How does a nanobody grip a surface made largely of helices, where leucines, isoleucines and aromatic rings lie among charged and polar side chains? Burying the greasy groups is generally favorable, but any polar group covered along with them needs a partner to replace the water it loses. The target here is a Bacteroidota protein containing a type I restriction-modification DNA specificity domain. All structures and binding effects below are computed, and none has been measured.

Target sequence: MNLNRKIKLKDIADVFSGIYERTDPAGNILYLQTKDCSNSIATKYASRVFPTPKAQKNLLQNNDILFACKGTNYLCLTYKQEEDAVASTSFFVIRVKSDKVLPEYLCWFLRQPATKNYFKTFQTGSATPLIRKQNVEELEINIPELHTQTLIVKIDELSQREKHLQETIIKRKELIIKQLLMNKTI

Starting nanobody: QVQLQESGGGLVQAGGSLRLSCAASGRTSSIYAVGWFRQAPGTEREFVAAIIVSSGTAYYADSVKGRFTISIDKAKNTVYLQMNSLKPEDTAVYYCAALVQLGPGGFSSYWGQGTQVTVSS

Computed backbone of the complex, before any changes:
Amino acid sequence: MNLNRKIKLKDIADVFSGIYERTDPAGNILYLQTKDCSNSIATKYASRVFPTPKAQKNLLQNNDILFACKGTNYLCLTYKQEEDAVASTSFFVIRVKSDKVLPEYLCWFLRQPATKNYFKTFQTGSATPLIRKQNVEELEINIPELHTQTLIVKIDELSQREKHLQETIIKRKELIIKQLLMNKTI
Amino acid sequence: QVQLQESGGGLVQAGGSLRLSCAASGRTSSIYAVGWFRQAPGTEREFVAAIIVSSGTAYYADSVKGRFTISIDKAKNTVYLQMNSLKPEDTAVYYCAALVQLGPGGFSSYWGQGTQVTVSS
Repeated sequence: MNLNRKIKLKDIADVFSGIYERTDPAGNILYLQTKDCSNSIATKYASRVFPTPKAQKNLLQNNDILFACKGTNYLCLTYKQEEDAVASTSFFVIRVKSDKVLPEYLCWFLRQPATKNYFKTFQTGSATPLIRKQNVEELEINIPELHTQTLIVKIDELSQREKHLQETIIKRKELIIKQLLMNKTI
Repeated sequence: QVQLQESGGGLVQAGGSLRLSCAASGRTSSIYAVGWFRQAPGTEREFVAAIIVSSGTAYYADSVKGRFTISIDKAKNTVYLQMNSLKPEDTAVYYCAALVQLGPGGFSSYWGQGTQVTVSS
């Protein structure tokens, strides 16, 4: 029974740091920063870089995970390749190398409270806290069978879609109420 | 351990209805969610619908939304999939799956043996 065996992230994925590149609107490679990421990757206003050798060497691949945990932002998203892109230094790039792990499952796991708490332990204390690549690599992970991963990912995906719709409805109702109250003052 | 038994499959004409049942036995109190998946020959297993046991919140694939309804009878430990307005493309083996929470961040799944649904044109 392998359900109790501890697996480290480095055993199933490679971790890379994001890169620094000089931005230029004339570039044809997206430069993804945390400002471009929330519940999805929004590319409309993303910065761009030229296809330098460094940028070309560090192109994101389909299903790469963009993981920001170094500053006050904590987010994890899978990249779906539609354009050439590189990740900024705000991210670790996590590339799954095992066929026993779905990238979306690993991204879901990284968003869990226990994982957030693991990374918070490196940010406490009197020293300048810095989350390093090794801290990400040494994270212990539960890897259930693939069908279990699929069920978790699908439920999470649909739950997040429903939450987003409900938030949109609440914001629209609040706007309507504000407009009605403004119209009552004469 | 959780055991799942599907029933209610069969042959139906397009536009007809079927109700699938998934009876759960064993340590059912640890079940977090129950889902239905389907697989036609030569295809990948496809999500159909799921329900969160504690809240009764249901989720559906876009291809079945408005036609299928998932529900739960907690007293019988049984989840139902009401399938209306059936189409030939709904033809598949339908599998019930239970997502069991083992602890923080730990899950396991249990699957039934499947039940055949055939929709004739």

Numbering runs sequentially along each chain, with no antibody scheme. In the starting model, the binder's framework and CDR2 lie against a helical stretch of the target from H147 to R161. CDR3 touches the same stretch and reaches across to target W108 and N142. Each step alters the best design so far.

What does a lysine do in place of a CDR2 tyrosine? With Y59K, the modelled interaction stays about the same. Binder Y59 packs on target L158 and S159, whereas the lysine lies against K154 and L158 and forms a salt bridge with E157. The pose shifts, bringing binder Y32, A33 and I52 onto the helix but costing some packing by F47 and F107 and the salt bridge from binder D62 to target R161. Gains and losses seem to cancel, and the tyrosine stays.

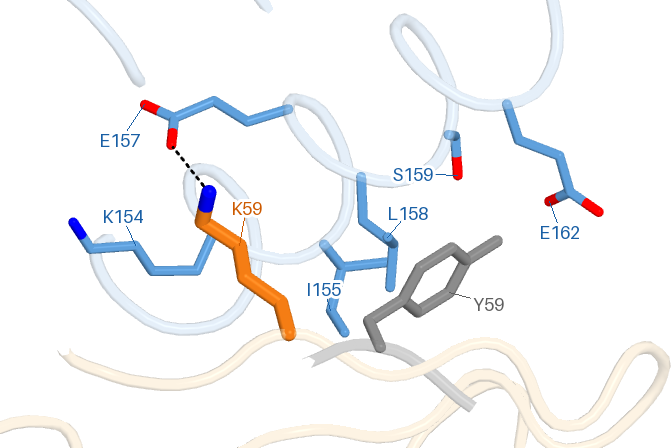
Y59K beside target K154, E157 and L158, with the old side chain gray, the new one orange and target residues blue, as in all the close-ups. Throughout, dashed lines are the polar contacts of just the one model drawn; a bond that most other predictions lack is treated as absent in the text.

How does histidine compare with a glycine in CDR3? G105H leaves the predicted binding essentially unchanged. The glycine's backbone hydrogen-bonds to target N142. Histidine gives up that bond and rests on target A114, while the binder's D62 salt bridge also disappears. This looks like an even trade, and it is not carried forward.

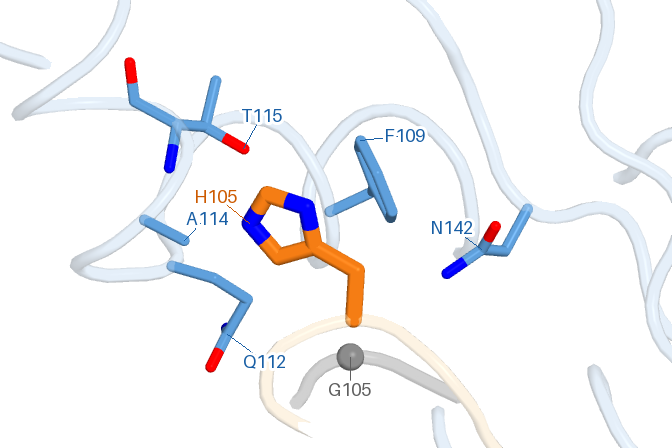
G105H near target F109, A114 and N142.

What about proline in CDR2? A50P makes no appreciable difference to the modelled interaction. Binder A50 touches target I155, and proline touches L158 instead, so one small nonpolar contact replaces another. Binder S109 also loses its hydrogen bond to target E145. The starting design remains the reference.

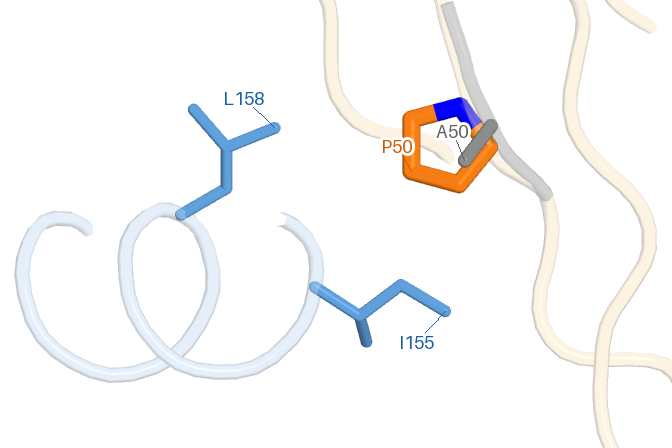
A50P alongside target I155 and L158.

How does leucine fare at binder position 105? G105L makes the modelled interaction stronger. Leucine keeps the backbone hydrogen bond to target N142 and adds packing against F109, Q112 and A114, although binder S109 again lets go of target E145. The likely benefit is that a branched hydrocarbon covers a largely nonpolar patch without sacrificing the backbone bond, which histidine does not manage. This becomes the best design so far.

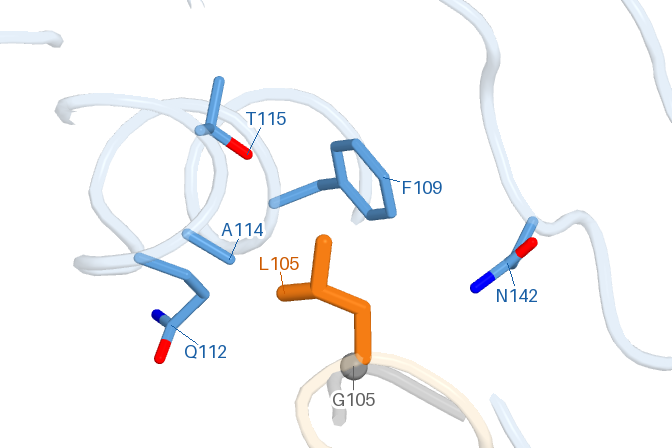
G105L among target F109, Q112, A114 and N142.

And lysine at the same position? The modelled interaction gets weaker with L105K. The leucine's packing and its bond to target N142 vanish, and lysine finds no lasting contact. The pose moves too: binder R45 meets target H147, but F47, D62 and F107 lose contacts. A charged tip is probably a poor match for the patch around target F109, so leucine is retained.

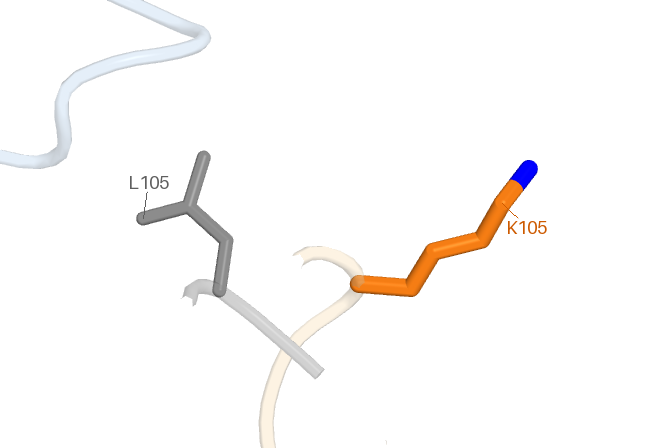
L105K, with the old binder laid onto the new pose and no target residue close enough to be drawn.

What happens when a CDR3 serine becomes valine? S109V makes the modelled interaction far weaker. Binder S109 sits against target T148 and hydrogen-bonds to it through both side chain and backbone. Valine has no hydroxyl and is bulkier, which may disrupt that close polar fit. The variant has no reliable pose, so its contacts cannot confirm this, and the serine stays.

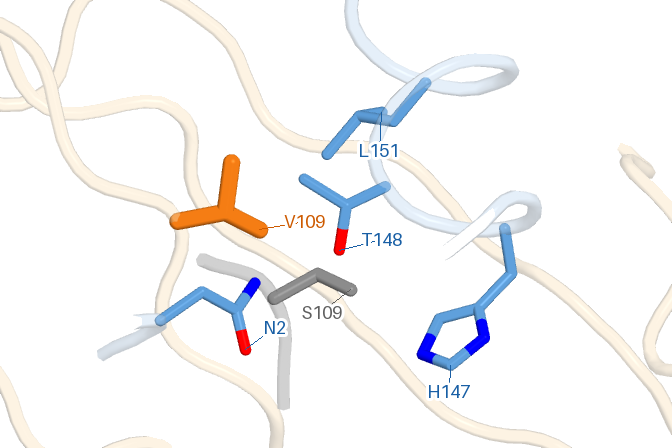
S109V near target H147, T148 and L151.

How do valine in CDR2 and serine in CDR3 work together? Combining A50V and L99S greatly weakens the predicted binding. Beforehand, binder A50 only grazes target I155, while L99 packs on L151 and I152. Afterwards the nanobody cannot be placed with confidence. Putting a small polar group where leucine covers hydrophobic residues is a plausible cause, but the valine could also contribute. Neither is kept.

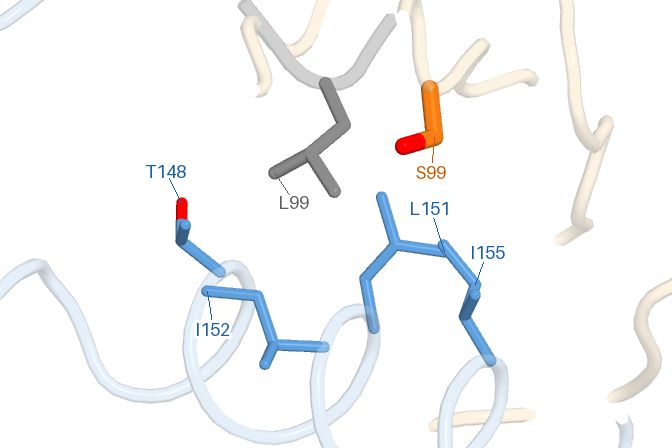
The L99S substitution near target L151, I152 and I155.

What if binder positions 99 and 109 both grow? With L99Y and S109N, the modelled interaction is much weaker. Again there is no trustworthy pose. Tyrosine may be too large for the leucine's place on target L151 and I152, and asparagine may not reproduce the serine's hydrogen bonding to T148. The two effects cannot be separated, and both original residues remain.

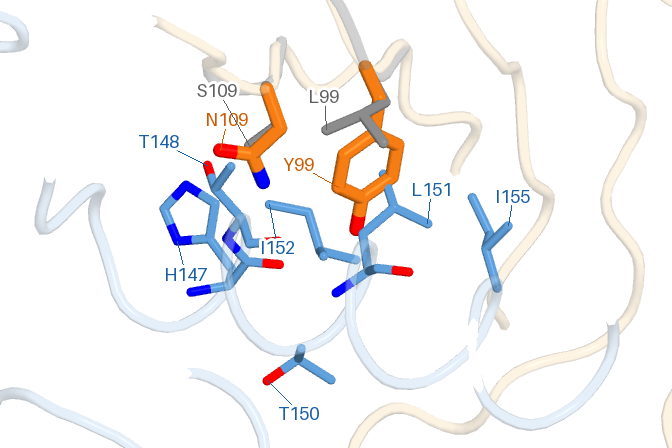
L99Y and S109N near target T148, L151 and I152, with the variant laid onto the earlier design's pose.

What comes of adding a hydroxyl and an acid side by side in CDR3? F107Y with S108D strengthens the modelled interaction. Binder Y107 packs on target W108 and I152, just as the phenylalanine does. At binder position 108, serine's contact with target L3 gives way to an aspartate that only brushes T148. These contacts do not explain the gain, and neither substitution can be credited alone. Both enter the best design so far.

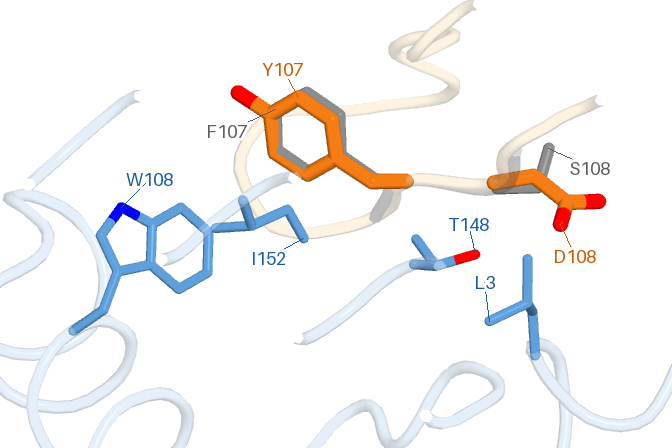
F107Y and S108D with target L3, W108, T148 and I152.

How does serine compare with isoleucine in CDR2? I52S weakens the modelled interaction. Either residue makes only glancing contact with target I155, but the surroundings change. Binder A33, R45 and T57 gain contacts, while binder F47 leaves target L158, binder Y59 leaves target S159, and binder S109 loses its backbone bond to target T148. The isoleucine may help position its neighbors, and it stays.

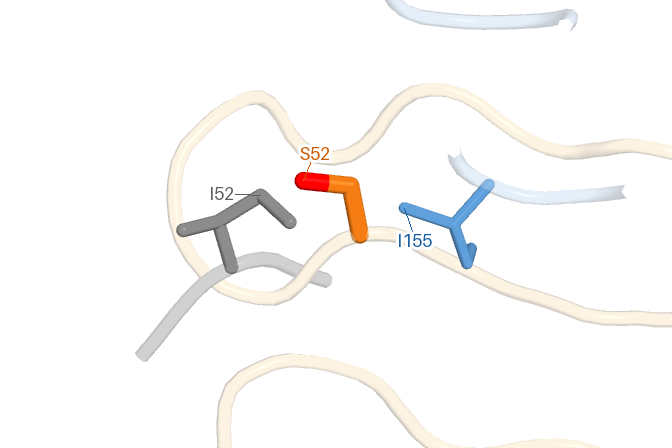
I52S next to target I155.

What do isoleucine and arginine do in place of two CDR3 leucines? L102I with L105R leaves the modelled interaction far weaker. Binder position 102 has no persistent contact before or after. Arginine at 105 packs on target F109, A114 and T115 but loses Q112 and the backbone bond to N142, and new contacts from binder R45 and A50 do not compensate. The lysine result makes the added charge a reasonable suspect, though L102I is not tested alone. The pair is dropped.

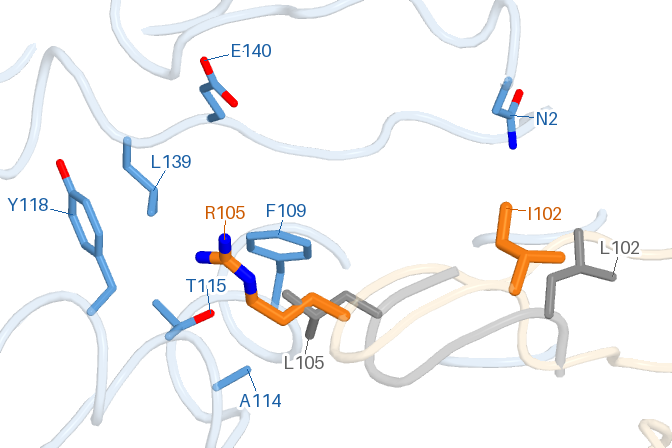
L105R and L102I, with target residues including F109, A114 and T115.

What does a side chain do at binder position 106? The modelled interaction gets stronger with G106I. Glycine hardly reaches target N142, whereas isoleucine packs against target L3, a natural hydrophobic partner. Binder A97 also gains contact with target L151, and binder L105 trades target A114 for W108. The gain probably reflects both the added packing and this resettling of CDR3. G106I joins the best design so far.

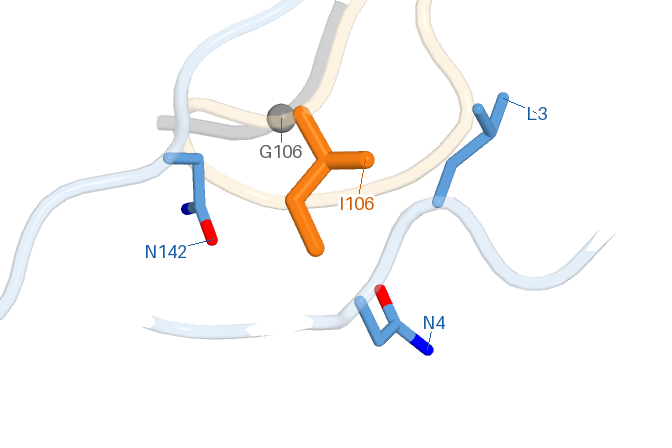
G106I near target L3, N4 and N142.

How does tyrosine fare at binder position 102? Predicted binding holds roughly level with L102Y. The leucine now touches target L3, and tyrosine does the same. The larger ring finds no further partner, which may be why it adds nothing, so leucine is kept.

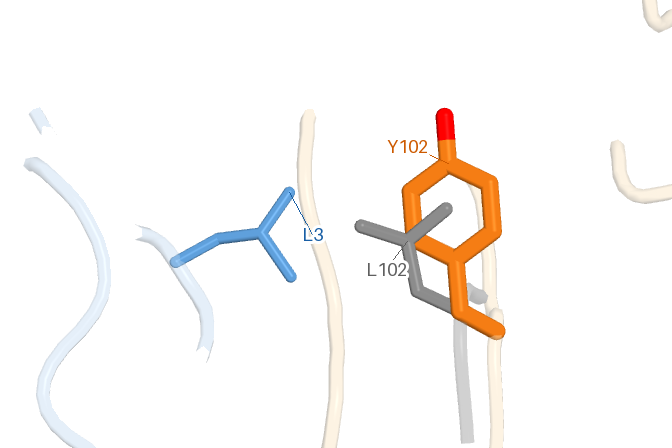
L102Y beside target L3.

What happens if binder position 59 shrinks to serine? Y59S makes the modelled interaction far weaker. By this step the tyrosine spans target L158, S159 and E162, and serine reaches only L158. Binder I52 gains packing on target I155, but binder A97 and W111 both lose target L151. The broad ring appears to help seat the nanobody along the helix, and it is retained.

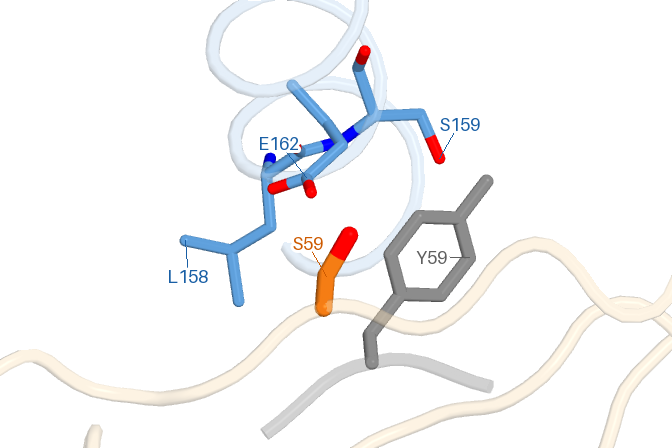
Y59S with target L158, S159 and E162.

And lysine at 59 in the current design? This time Y59K greatly weakens the modelled interaction. Lysine again pairs with target E157 and touches L158, but it gives up S159 and E162. Binder A97 and W111 lose target L151, and binder L105 slips from target W108 back to A114. The same substitution is neutral in the starting design, where a shifted pose brings compensating contacts, so its cost seems to depend on the rest of the interface. Tyrosine stays.

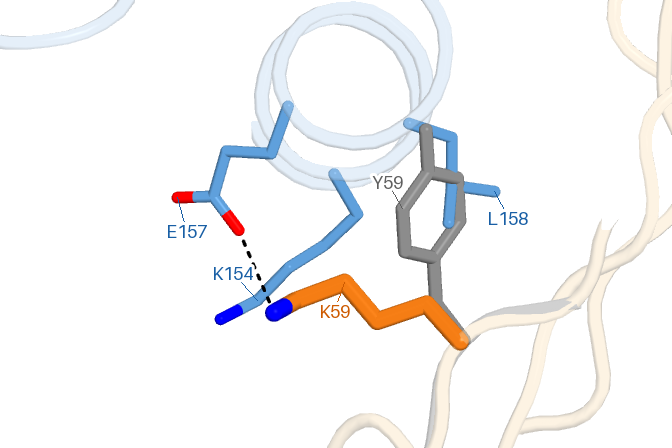
Y59K near target K154, E157 and L158, with the old binder laid onto the new pose.

The best design overall carries G105L, G106I, F107Y and S108D, all in CDR3. Its modelled interaction is far stronger than that of the starting nanobody, and its interface is predicted with confidence.

Final nanobody: QVQLQESGGGLVQAGGSLRLSCAASGRTSSIYAVGWFRQAPGTEREFVAAIIVSSGTAYYADSVKGRFTISIDKAKNTVYLQMNSLKPEDTAVYYCAALVQLGPLIYDSYWGQGTQVTVSS

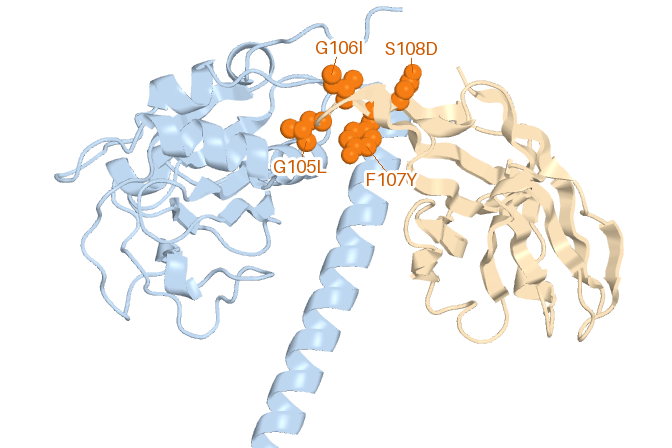
The final complex, with the target pale blue, the binder pale orange and the side chains that differ from the start as orange spheres.

For this target, the predictions favor broad nonpolar coverage of the helix. Binder F37, A97, L99 and W111 gather on target L151, while binder F47 and Y59 cover L158, with the tyrosine extending to S159 and E162. In CDR3 they favor leucine at 105, against target W108, F109 and Q112 with its backbone bonded to N142, and isoleucine at 106, against target L3. An aromatic ring at binder 107 lies on target W108 and I152, and Y107 with D108 is favored as a pair. Binder S109 supplies a small hydrogen-bonding partner for target T148, while position 102 accepts leucine or tyrosine.

The predictions argue against positive charge at binder 105, valine at 109, serine at 52, and serine or lysine at 59 once CDR3 is well packed. Replacing L99 also looks risky, although that evidence comes only from paired substitutions.